The target was the SprT-like domain-containing protein Spartan.

Target sequence: MSKYTNIEAVKNYVELARINLIKLGFKELSDMKIIVEWNTRAKKRLGQCCPRRSIDGKRYFVLNFNKKYFEIGDDSNVQGTIIHEVAHCVNDGLSHEHSNGWYRAITKYNAVYSTHVQRCSYDQNYANYMKISKNNSPNNYRIFCSCCNRVVKTYQRNCNTVQGIRSNPSVWRCGGCGKTGTLKLLS

Starting nanobody, numbered sequentially along the chain: QVQLVESGGGLVQAGDSLRLSCAASGLTPGIRQMGWFRQAPGREREFVASIFWRHDLSYGTDSVKGRFAISRDNAKNTMYLQMNSLKPEDTAVYYCAALDQRSADDPTIYWGQGTQVTVSS

Predicted starting complex, target first:
Amino acid sequence: MSKYTNIEAVKNYVELARINLIKLGFKELSDMKIIVEWNTRAKKRLGQCCPRRSIDGKRYFVLNFNKKYFEIGDDSNVQGTIIHEVAHCVNDGLSHEHSNGWYRAITKYNAVYSTHVQRCSYDQNYANYMKISKNNSPNNYRIFCSCCNRVVKTYQRNCNTVQGIRSNPSVWRCGGCGKTGTLKLLS
Amino acid sequence: QVQLVESGGGLVQAGDSLRLSCAASGLTPGIRQMGWFRQAPGREREFVASIFWRHDLSYGTDSVKGRFAISRDNAKNTMYLQMNSLKPEDTAVYYCAALDQRSADDPTIYWGQGTQVTVSS
């Protein structure tokens, strides 16, 4: 478990990253409002910086972070993702991409604080989780053939073929041995 | 569709307190922020205070700092402005506002009808 499973711990590190960027000369962050949120729906995206305009016309930012990634990722990678997204608040007018402001901020940050923040975030624990979750999905439907004595096909969804084999296996033919009635759905 | 109804205005003496309410209905998922503005006679509408609808983050203009406090009750879809140590300069029509941020390029502000606050010296 990482140290950043609590939103307050994330907010504290966001504030540290902000202070560090201000010390590096990015003083526009002194009055910037930053809101931190969990993203529980993204699978591939690890973090995102969303520029917004406040009701009084001033700029603010919403940083959202992949909750599962923050639960299982290495602390250093999670910290790097936080720094990555806070650096997007250093805005030269192109807040949706890795702008010149972003590159200047990250270059200085990495040099001064000995970090390795990169354009693309990566975490081996989260990559392994994504690989295992894909292979071990509760909806991973495995078709066993009693004649071949092995799993002969796997489906990711409860599709018509899976439903048909479950309800009426006698009409389904094994692609491996050619016999009908031998297929069975493993849980 | 979004409707904002202010209440709680009135006539008070300098130094008194007053609590404004804004009852909201029809809020869309794009509404991230609500706030209070005020307009004195012959002046432009000015920002007073605002609160982010799903966060404990609020702020106000310098002239009301320490005297006014904004809050919300999500169960009632109601925002409040507690106004303490009122001054004659606070006399204005107070408007509730909600910011719909459906896209970064097309924000929409919804306005209430306003409630009069008058502070006599």
């Amino acid at each position: 478990m990482s140290k950043y499973t609590n939103i307050e711990a994330v907010k504290n590190y966001v504030e540290l990253a902000r202070i560090n960027l201000i010390k590096l000369g990015f003083k526009e962050l002194s009055d910037m409002k930053i809101i931190v949120e969990w993203n529980t729906r993204a699978k591939k995206r690890l973090g995102q910086c969303c520029p917004r305009r406040s009701i009084d016309g001033k700029r603010y930012f919403v940083l959202n972070f992949n909750k599962k990634y923050f639960e299982i990722g290495d602390d250093s990678n999670v910290q790097g993702t936080i720094i990555h997204e806070v650096a997007h608040c250093v805005n030269d007018g192109l807040s949706h991409e890795h702008s010149n402001g972003w590159y200047r901020a990250i270059t200085k940050y990495n040099a001064v604080y000995s970090t390795h923040v990169q354009r693309c975030s990566y975490d081996q624990n989260y990559a392994n989780y994504m690989k295992i979750s894909k292979n071990n999905s509760p909806n991973n439907y495995r078709i066993f053939c009693s004649c071949c004595n092995r799993v002969v096909k796997t489906y990711q969804r409860n599709c018509n073929t899976v439903q048909g084999i479950r309800s009426n296996p006698s009409v389904w033919r094994c692609g491996g041995c050619g016999k009908t009635g031998t297929l069975k759905l493993l849980s | 569709q979004v409707q904002l109804v202010e209440s709680g205005g009135g006539l008070v003496q300098a130094g008194d307190s007053l609590r404004l309410s804004c009852a909201a209905s029809g809020l869309t998922p794009g509404i991230r922020q609500m706030g209070w503005f005020r307009q004195a006679p012959g002046r432009e509408r000015e920002f007073v205070a605002s609160i982010f609808w799903r966060h404990d983050l609020s702020y106000g203009t310098d002239s009301v700092k320490g005297r006014f406090a904004i809050s919300r009750d999500n169960a009632k879809n109601t925002m409040y402005l507690q106004m303490n140590s009122l001054k004659p300069e606070d006399t204005a029509v107070y408007y509730c506002a909600a910011l719909d941020q459906r896209s970064a390029d097309d924000p929409t502000i919804y306005w209430g009808q306003g409630t009069q606050v008058t502070v006599s010296s």

All structures and outcomes described here were computed from predictions of the binding interface, not measured.

## Variant 1

With S50D, Y59F and L99W, predicted affinity fell far below that of the starting design, which was kept. In CDR2, the binder's Y59 had hydrogen-bonded to target S54 and D56, while S50 had grazed target I55. L99 in CDR3 had rested against target S54 and I55. Phenylalanine lacks the tyrosine hydroxyl and tryptophan needs more room than leucine, but the variant could not be placed reliably, so these were only possible causes.

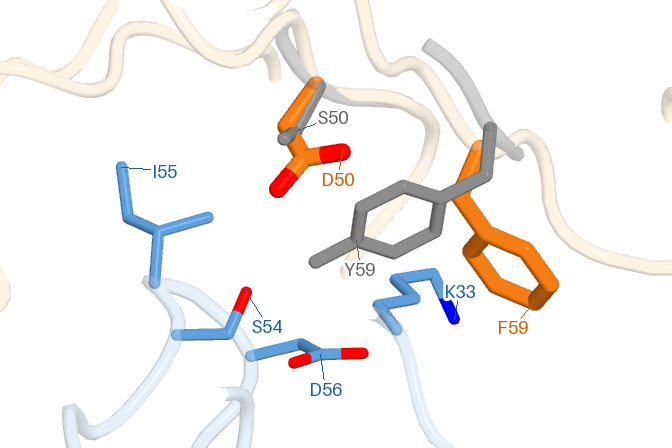
Y59F and S50D are laid onto the earlier pose near target K33, S54, I55 and D56, with old side chains gray, new ones orange and target residues blue. Only one of the repeated predictions is pictured each time, with dashes for its possible hydrogen bonds; a bond that most other predictions lack is treated as absent in the text.

## Variant 2

R32L, Q33E and F52W were predicted to weaken binding greatly and were discarded. In CDR1, R32 had formed a salt bridge with target E37, and Q33 had hydrogen-bonded to target S54 and the I55 backbone. F52 in CDR2 had lain against target I35 and Y60. No dependable complex emerged. Leucine cannot form a salt bridge, and a charged glutamate side chain cannot donate hydrogen bonds, so either change may have contributed.

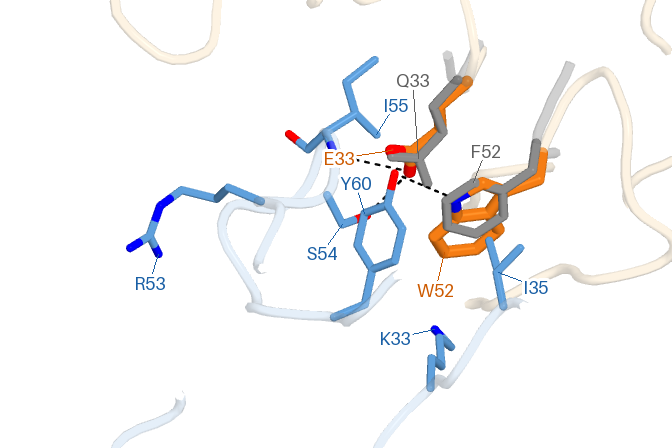
F52W and Q33E are shown with target K33, I35, R53, S54, I55 and Y60.

## Variant 3

This variant combined F52P, L99F and Q101L. The computed verdict was strongly destabilizing for binding, and the starting design stayed. The new contacts were uncertain. Proline removed the aromatic ring that had covered target I35 and Y60 and may have distorted CDR2. In CDR3, phenylalanine added bulk at a position that had faced target I55, and leucine replaced a polar neighbor of target R52.

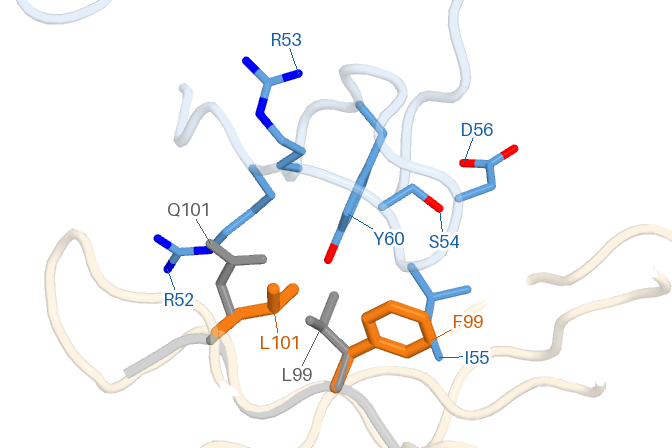
Q101L and L99F are laid onto the earlier pose beside target R52 through D56 and Y60.

## Variant 4

After R32E, S50G and Y59E, modelled affinity stood far below that of the starting design, so none was kept. Although no trustworthy pose was found, the old contacts suggested charge repulsion: binder position 32 had faced target E37, position 59 had faced target D56, and both now carried acids themselves.

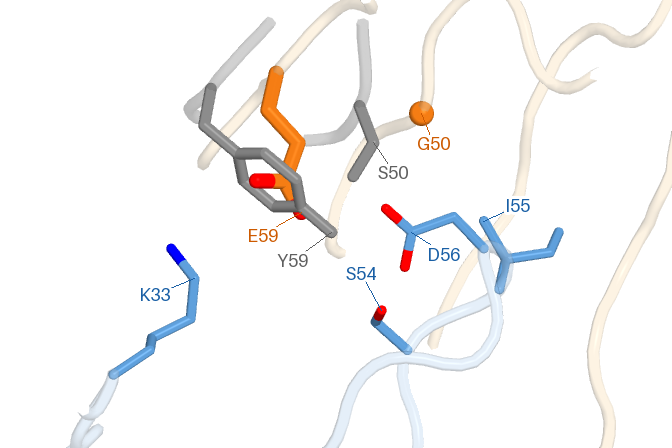
Y59E and S50G appear with target K33, S54, I55 and D56.

## Variant 5

G35S, F52L and Y59K sharply weakened predicted binding and were dropped. The binder lost two aromatic rings, one from against target I35 and Y60, the other from against target K33 and D56. Serine also added a side chain where G35 of CDR1 had just reached target I55. Without a reliable model of the complex, lost packing and crowding both remained plausible.

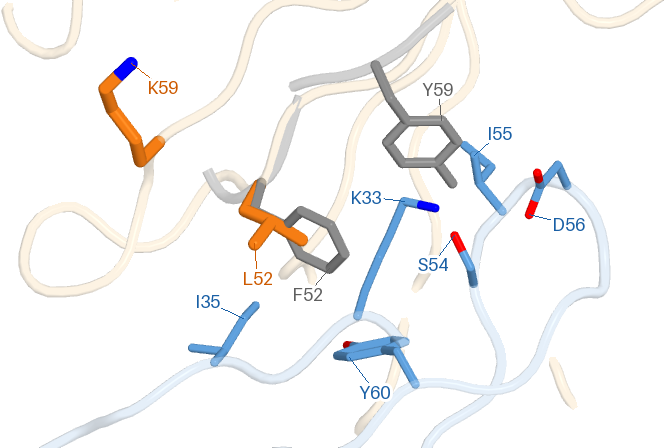
Y59K and F52L are overlaid on the earlier pose near target K33, I35, S54, D56 and Y60.

## Variant 6

The substitutions were G30N and I31V in CDR1 and D105E in CDR3. They were predicted to be roughly neutral for binding, and the starting design was retained. None of these positions held a steady contact with the target before or after, which probably explained the tolerance. A residue can belong to a CDR without belonging to the interface.

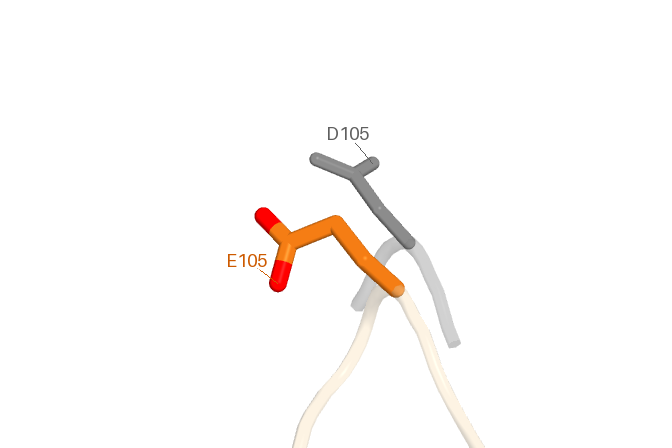
D105E is shown with no target residue close enough to draw.

## Variant 7

With L57F, A98K and P107Y, predicted affinity rose above that of the starting design, making this the best design so far. In CDR2, L57 had touched target I35, whereas F57 lay against target K33, a contact the binder's Y59 gave up. In CDR3, Y107 reached target R53 where proline had made no steady contact, and K98, like alanine, only grazed target I55.

The binder's Q101 and A104 also gained contacts with target R53 and R52, respectively. Aromatic rings pack well along lysine and arginine side chains, which may have helped, although no substitution could be credited alone.

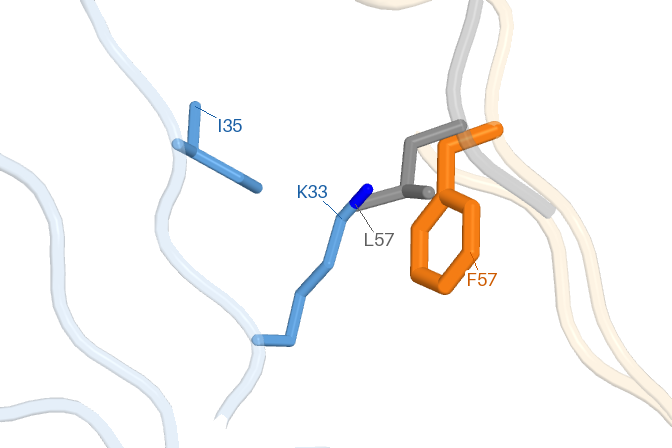
L57F is shown beside target K33 and I35.

## Variant 8

S50P, H55S and Q101E were predicted to weaken binding severely relative to variant 7 and were not retained. The binder's H55 in CDR2 had contacted target I35 and hydrogen-bonded to target E37, while Q101 had bonded to the backbone of target R53. The variant had no credible pose. Serine may have been too short, glutamate lacked the amide donor, and proline may have strained the binder's backbone.

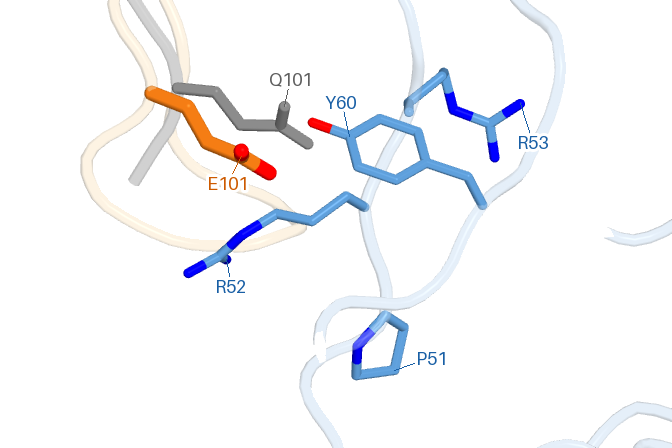
Q101E is overlaid on the earlier pose with target P51, R52, R53 and Y60.

## Variant 9

This variant carried Y59H, L99Y and I109L. It was computed to be strongly destabilizing for binding, so variant 7 stayed. H59 kept the hydrogen bond to target D56 but lost the packing there and the bond to target S54. The binder's Y107 also left target R53.

There were gains too. Y99 contacted target R53, S54 and I55 and bonded to the R53 backbone, L109 in CDR3 settled against target I55, and F57 reached target I35. These apparently did not make up for the losses.

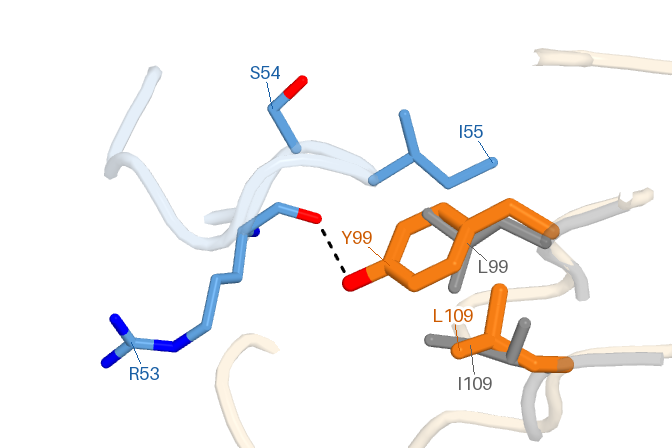
L99Y and I109L appear with target R53, S54 and I55.

## Variant 10

After F52H, Y59F and D105E, expected affinity stood below that of variant 7, and the set was discarded. H52 lost target I35 and only brushed target Y60, F59 held no steady contact, and E105 grazed target L94 instead of R53. Elsewhere, the salt bridge from binder R32 to target E37 and the hydrogen bond from binder Q33 to target S54 disappeared. This suggested that the CDR2 contacts helped hold CDR1 in place.

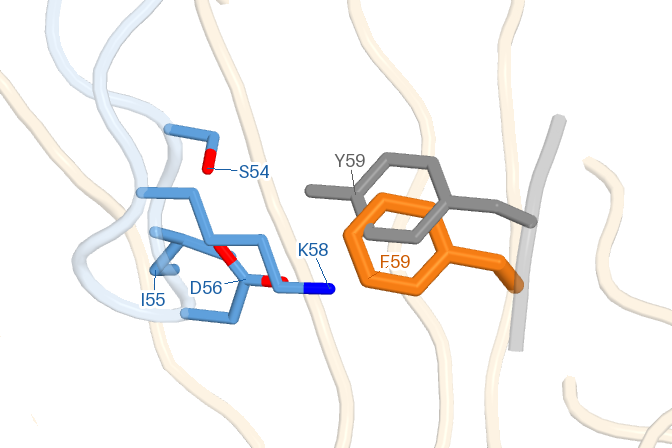
Y59F is shown with target S54, I55, D56 and K58.

## Variant 11

F57Y, K98A and Q101S weakened modelled binding, leaving variant 7 in place. Y57 still lay against target K33, and A98 still grazed target I55. S101 made hydrogen bonds with target R52 and R53 but lost glutamine's packing against R53, and the binder's A104 lost target R52. A looser fit of CDR3 against these arginines was a possible explanation.

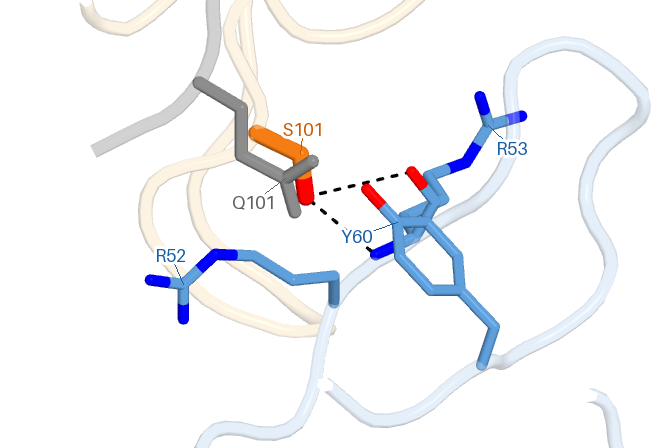
Q101S is shown near target R52, R53 and Y60.

## Variant 12

The substitutions were S50T, F57W and L99E. They were predicted to stabilize binding relative to variant 7, and all were carried forward in the new best design so far. Where F57 had met only target K33, the larger W57 spanned target K33, I35, K58 and Y60, a patch whose aliphatic and aromatic surfaces suit an indole ring. T50 lightly touched target S54 and I55, and E99 kept leucine's contact with I55.

The binder's Y59 gained target K58 and the Q101 backbone bonded to target R52, while Y107 lost its packing against target R53. E99 formed no salt bridge, so the contacts showed no role for its charge.

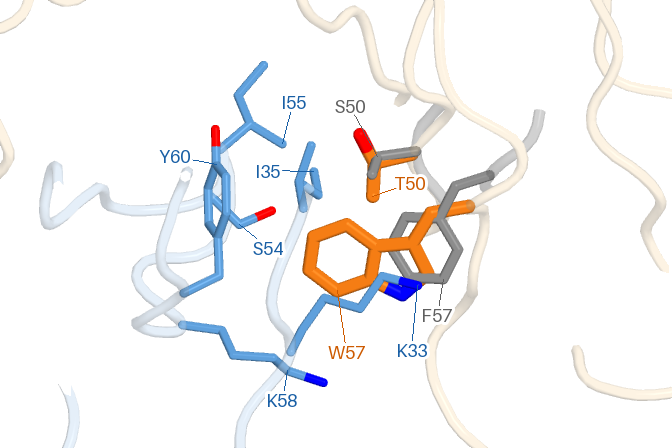
F57W and S50T appear with target K33, I35, S54, I55, K58 and Y60.

## Variant 13

With M34L, W57F and K98A, predicted affinity stood about level with that of variant 12, which was kept. F57 retreated to target K33 alone, while binder positions 34 and 98 remained marginal to target I55. Framework residue F47 lost its packing against I55, but binder T50 gained it, and Y107 regained target R53. These gains may have offset the smaller ring.

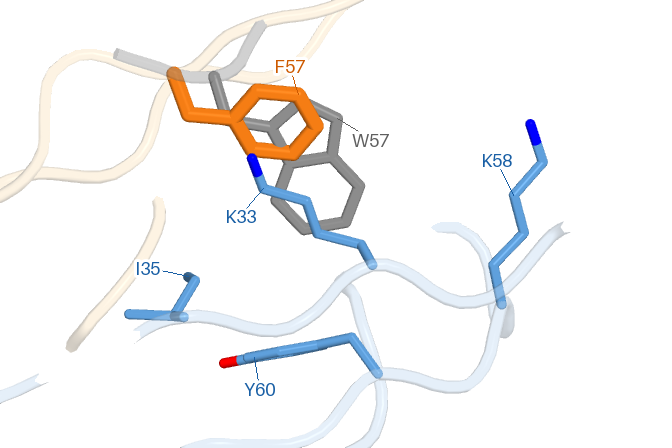
W57F is shown with target K33, I35, K58 and Y60.

## Variant 14

W57F, K98A and D100E had essentially no effect on predicted binding, so variant 12 stayed. Position 100 in CDR3 had no steady target contact with either side chain. Again F57 touched only target K33, while T50 and Y107 settled against target I55 and R53, respectively. Taken with variant 13, this suggested that neither W57 nor K98 was essential once T50 and E99 were present.

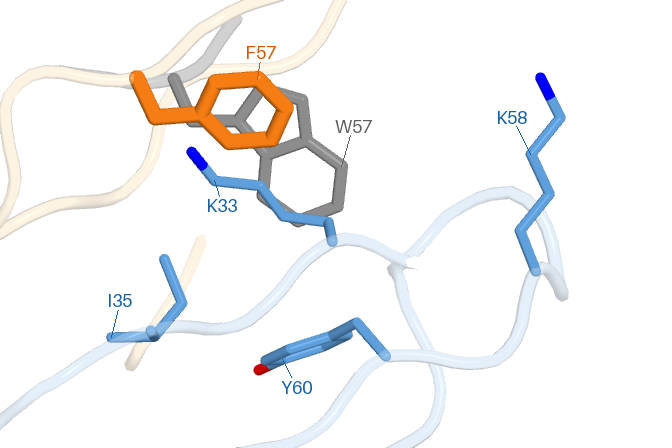
W57F appears beside target K33, I35, K58 and Y60.

## Variant 15

This variant combined F52H, S103G and D105T. The computed verdict was destabilizing for binding, and variant 12 was retained. H52 kept target Y60 but lost target I35, and the two CDR3 positions lost faint contacts with target P51 and R53. As in variant 10, which also carried F52H, the binder's R32 lost its salt bridge. The smaller, more polar histidine was probably a poor match for this hydrophobic patch.

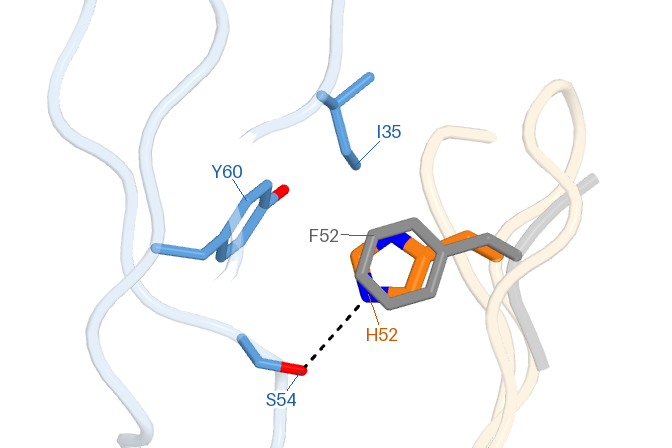
F52H is shown with target I35, S54 and Y60.

## Variant 16

After G35D, D105N and Y107V, modelled affinity fell far below that of variant 12, and the set was dropped. The binder's G35 had only brushed target I55, and D105 and Y107 had only brushed target R53, so the old contacts did not explain the loss, and no reliable pose emerged. Aspartate may have forced bulk and charge into a space suited to glycine.

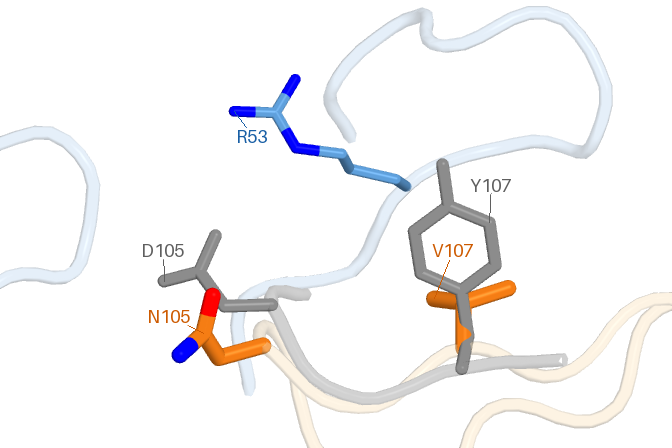
D105N and Y107V are laid onto the earlier pose near target R53.

## Variant 17

R32E, Y59S and Q101D were predicted to weaken binding greatly relative to variant 12 and were discarded. The binder could not be positioned with confidence. As in variant 4, E32 may have repelled target E37. Serine also removed the ring that had lain against target D56 and K58, and aspartate shortened the side chain that had run along target R52 and R53.

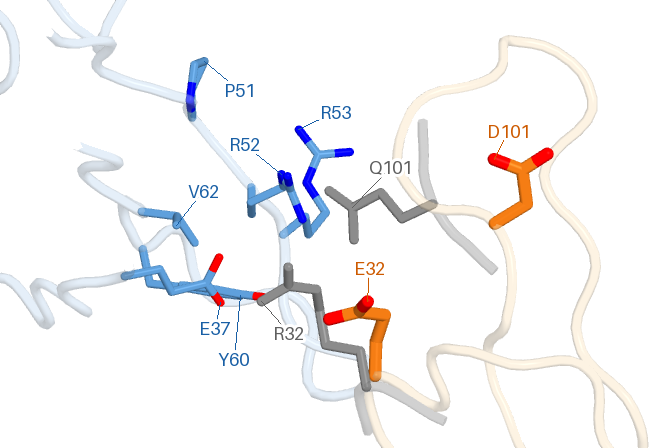
R32E and Q101D appear with target E37, P51, R52, R53, Y60 and V62.

## What the predictions favored

The best design overall was variant 12, carrying S50T, L57W, A98K, L99E and P107Y. Its predicted binding was far better than that of the starting design, and its interface was modelled with moderate confidence.

Final sequence: QVQLVESGGGLVQAGDSLRLSCAASGLTPGIRQMGWFRQAPGREREFVATIFWRHDWSYGTDSVKGRFAISRDNAKNTMYLQMNSLKPEDTAVYYCAKEDQRSADDYTIYWGQGTQVTVSS

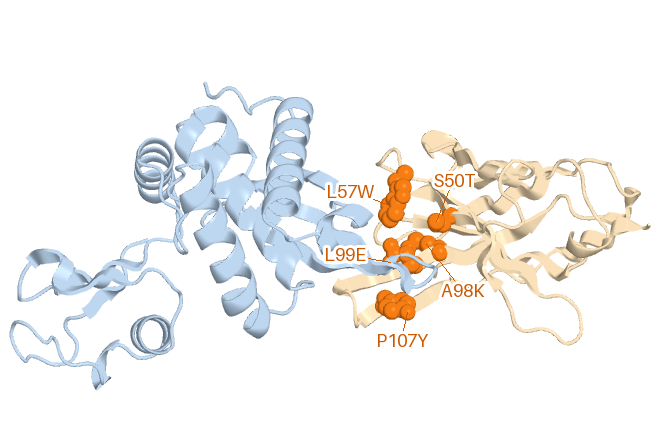
The whole final complex is shown with the target pale blue, the binder pale orange and side chains that differ from the start as orange spheres.

The predictions favored a binder that surrounded target I55, using Q33, F37, F47, E99 and I109, and met the nearby polar groups with matching partners. That meant a positive R32 and a hydrogen-bonding H55 for target E37, Q33 for target S54, Y59 for target S54 and D56, and a long, neutral Q101 along target R52 and R53. They also favored phenylalanine at binder position 52 against target I35 and Y60, and tryptophan or phenylalanine at 57 against target K33. T50 and E99 belonged to all the designs with the best predicted binding.

The predictions disfavored variants that replaced the binder's R32, F52, Y59 or Q101, added a side chain at G35, put an aromatic ring at 99, or put aspartate, glycine or proline at 50. Because substitutions always came in groups, each of these preferences remained an inference from combined changes.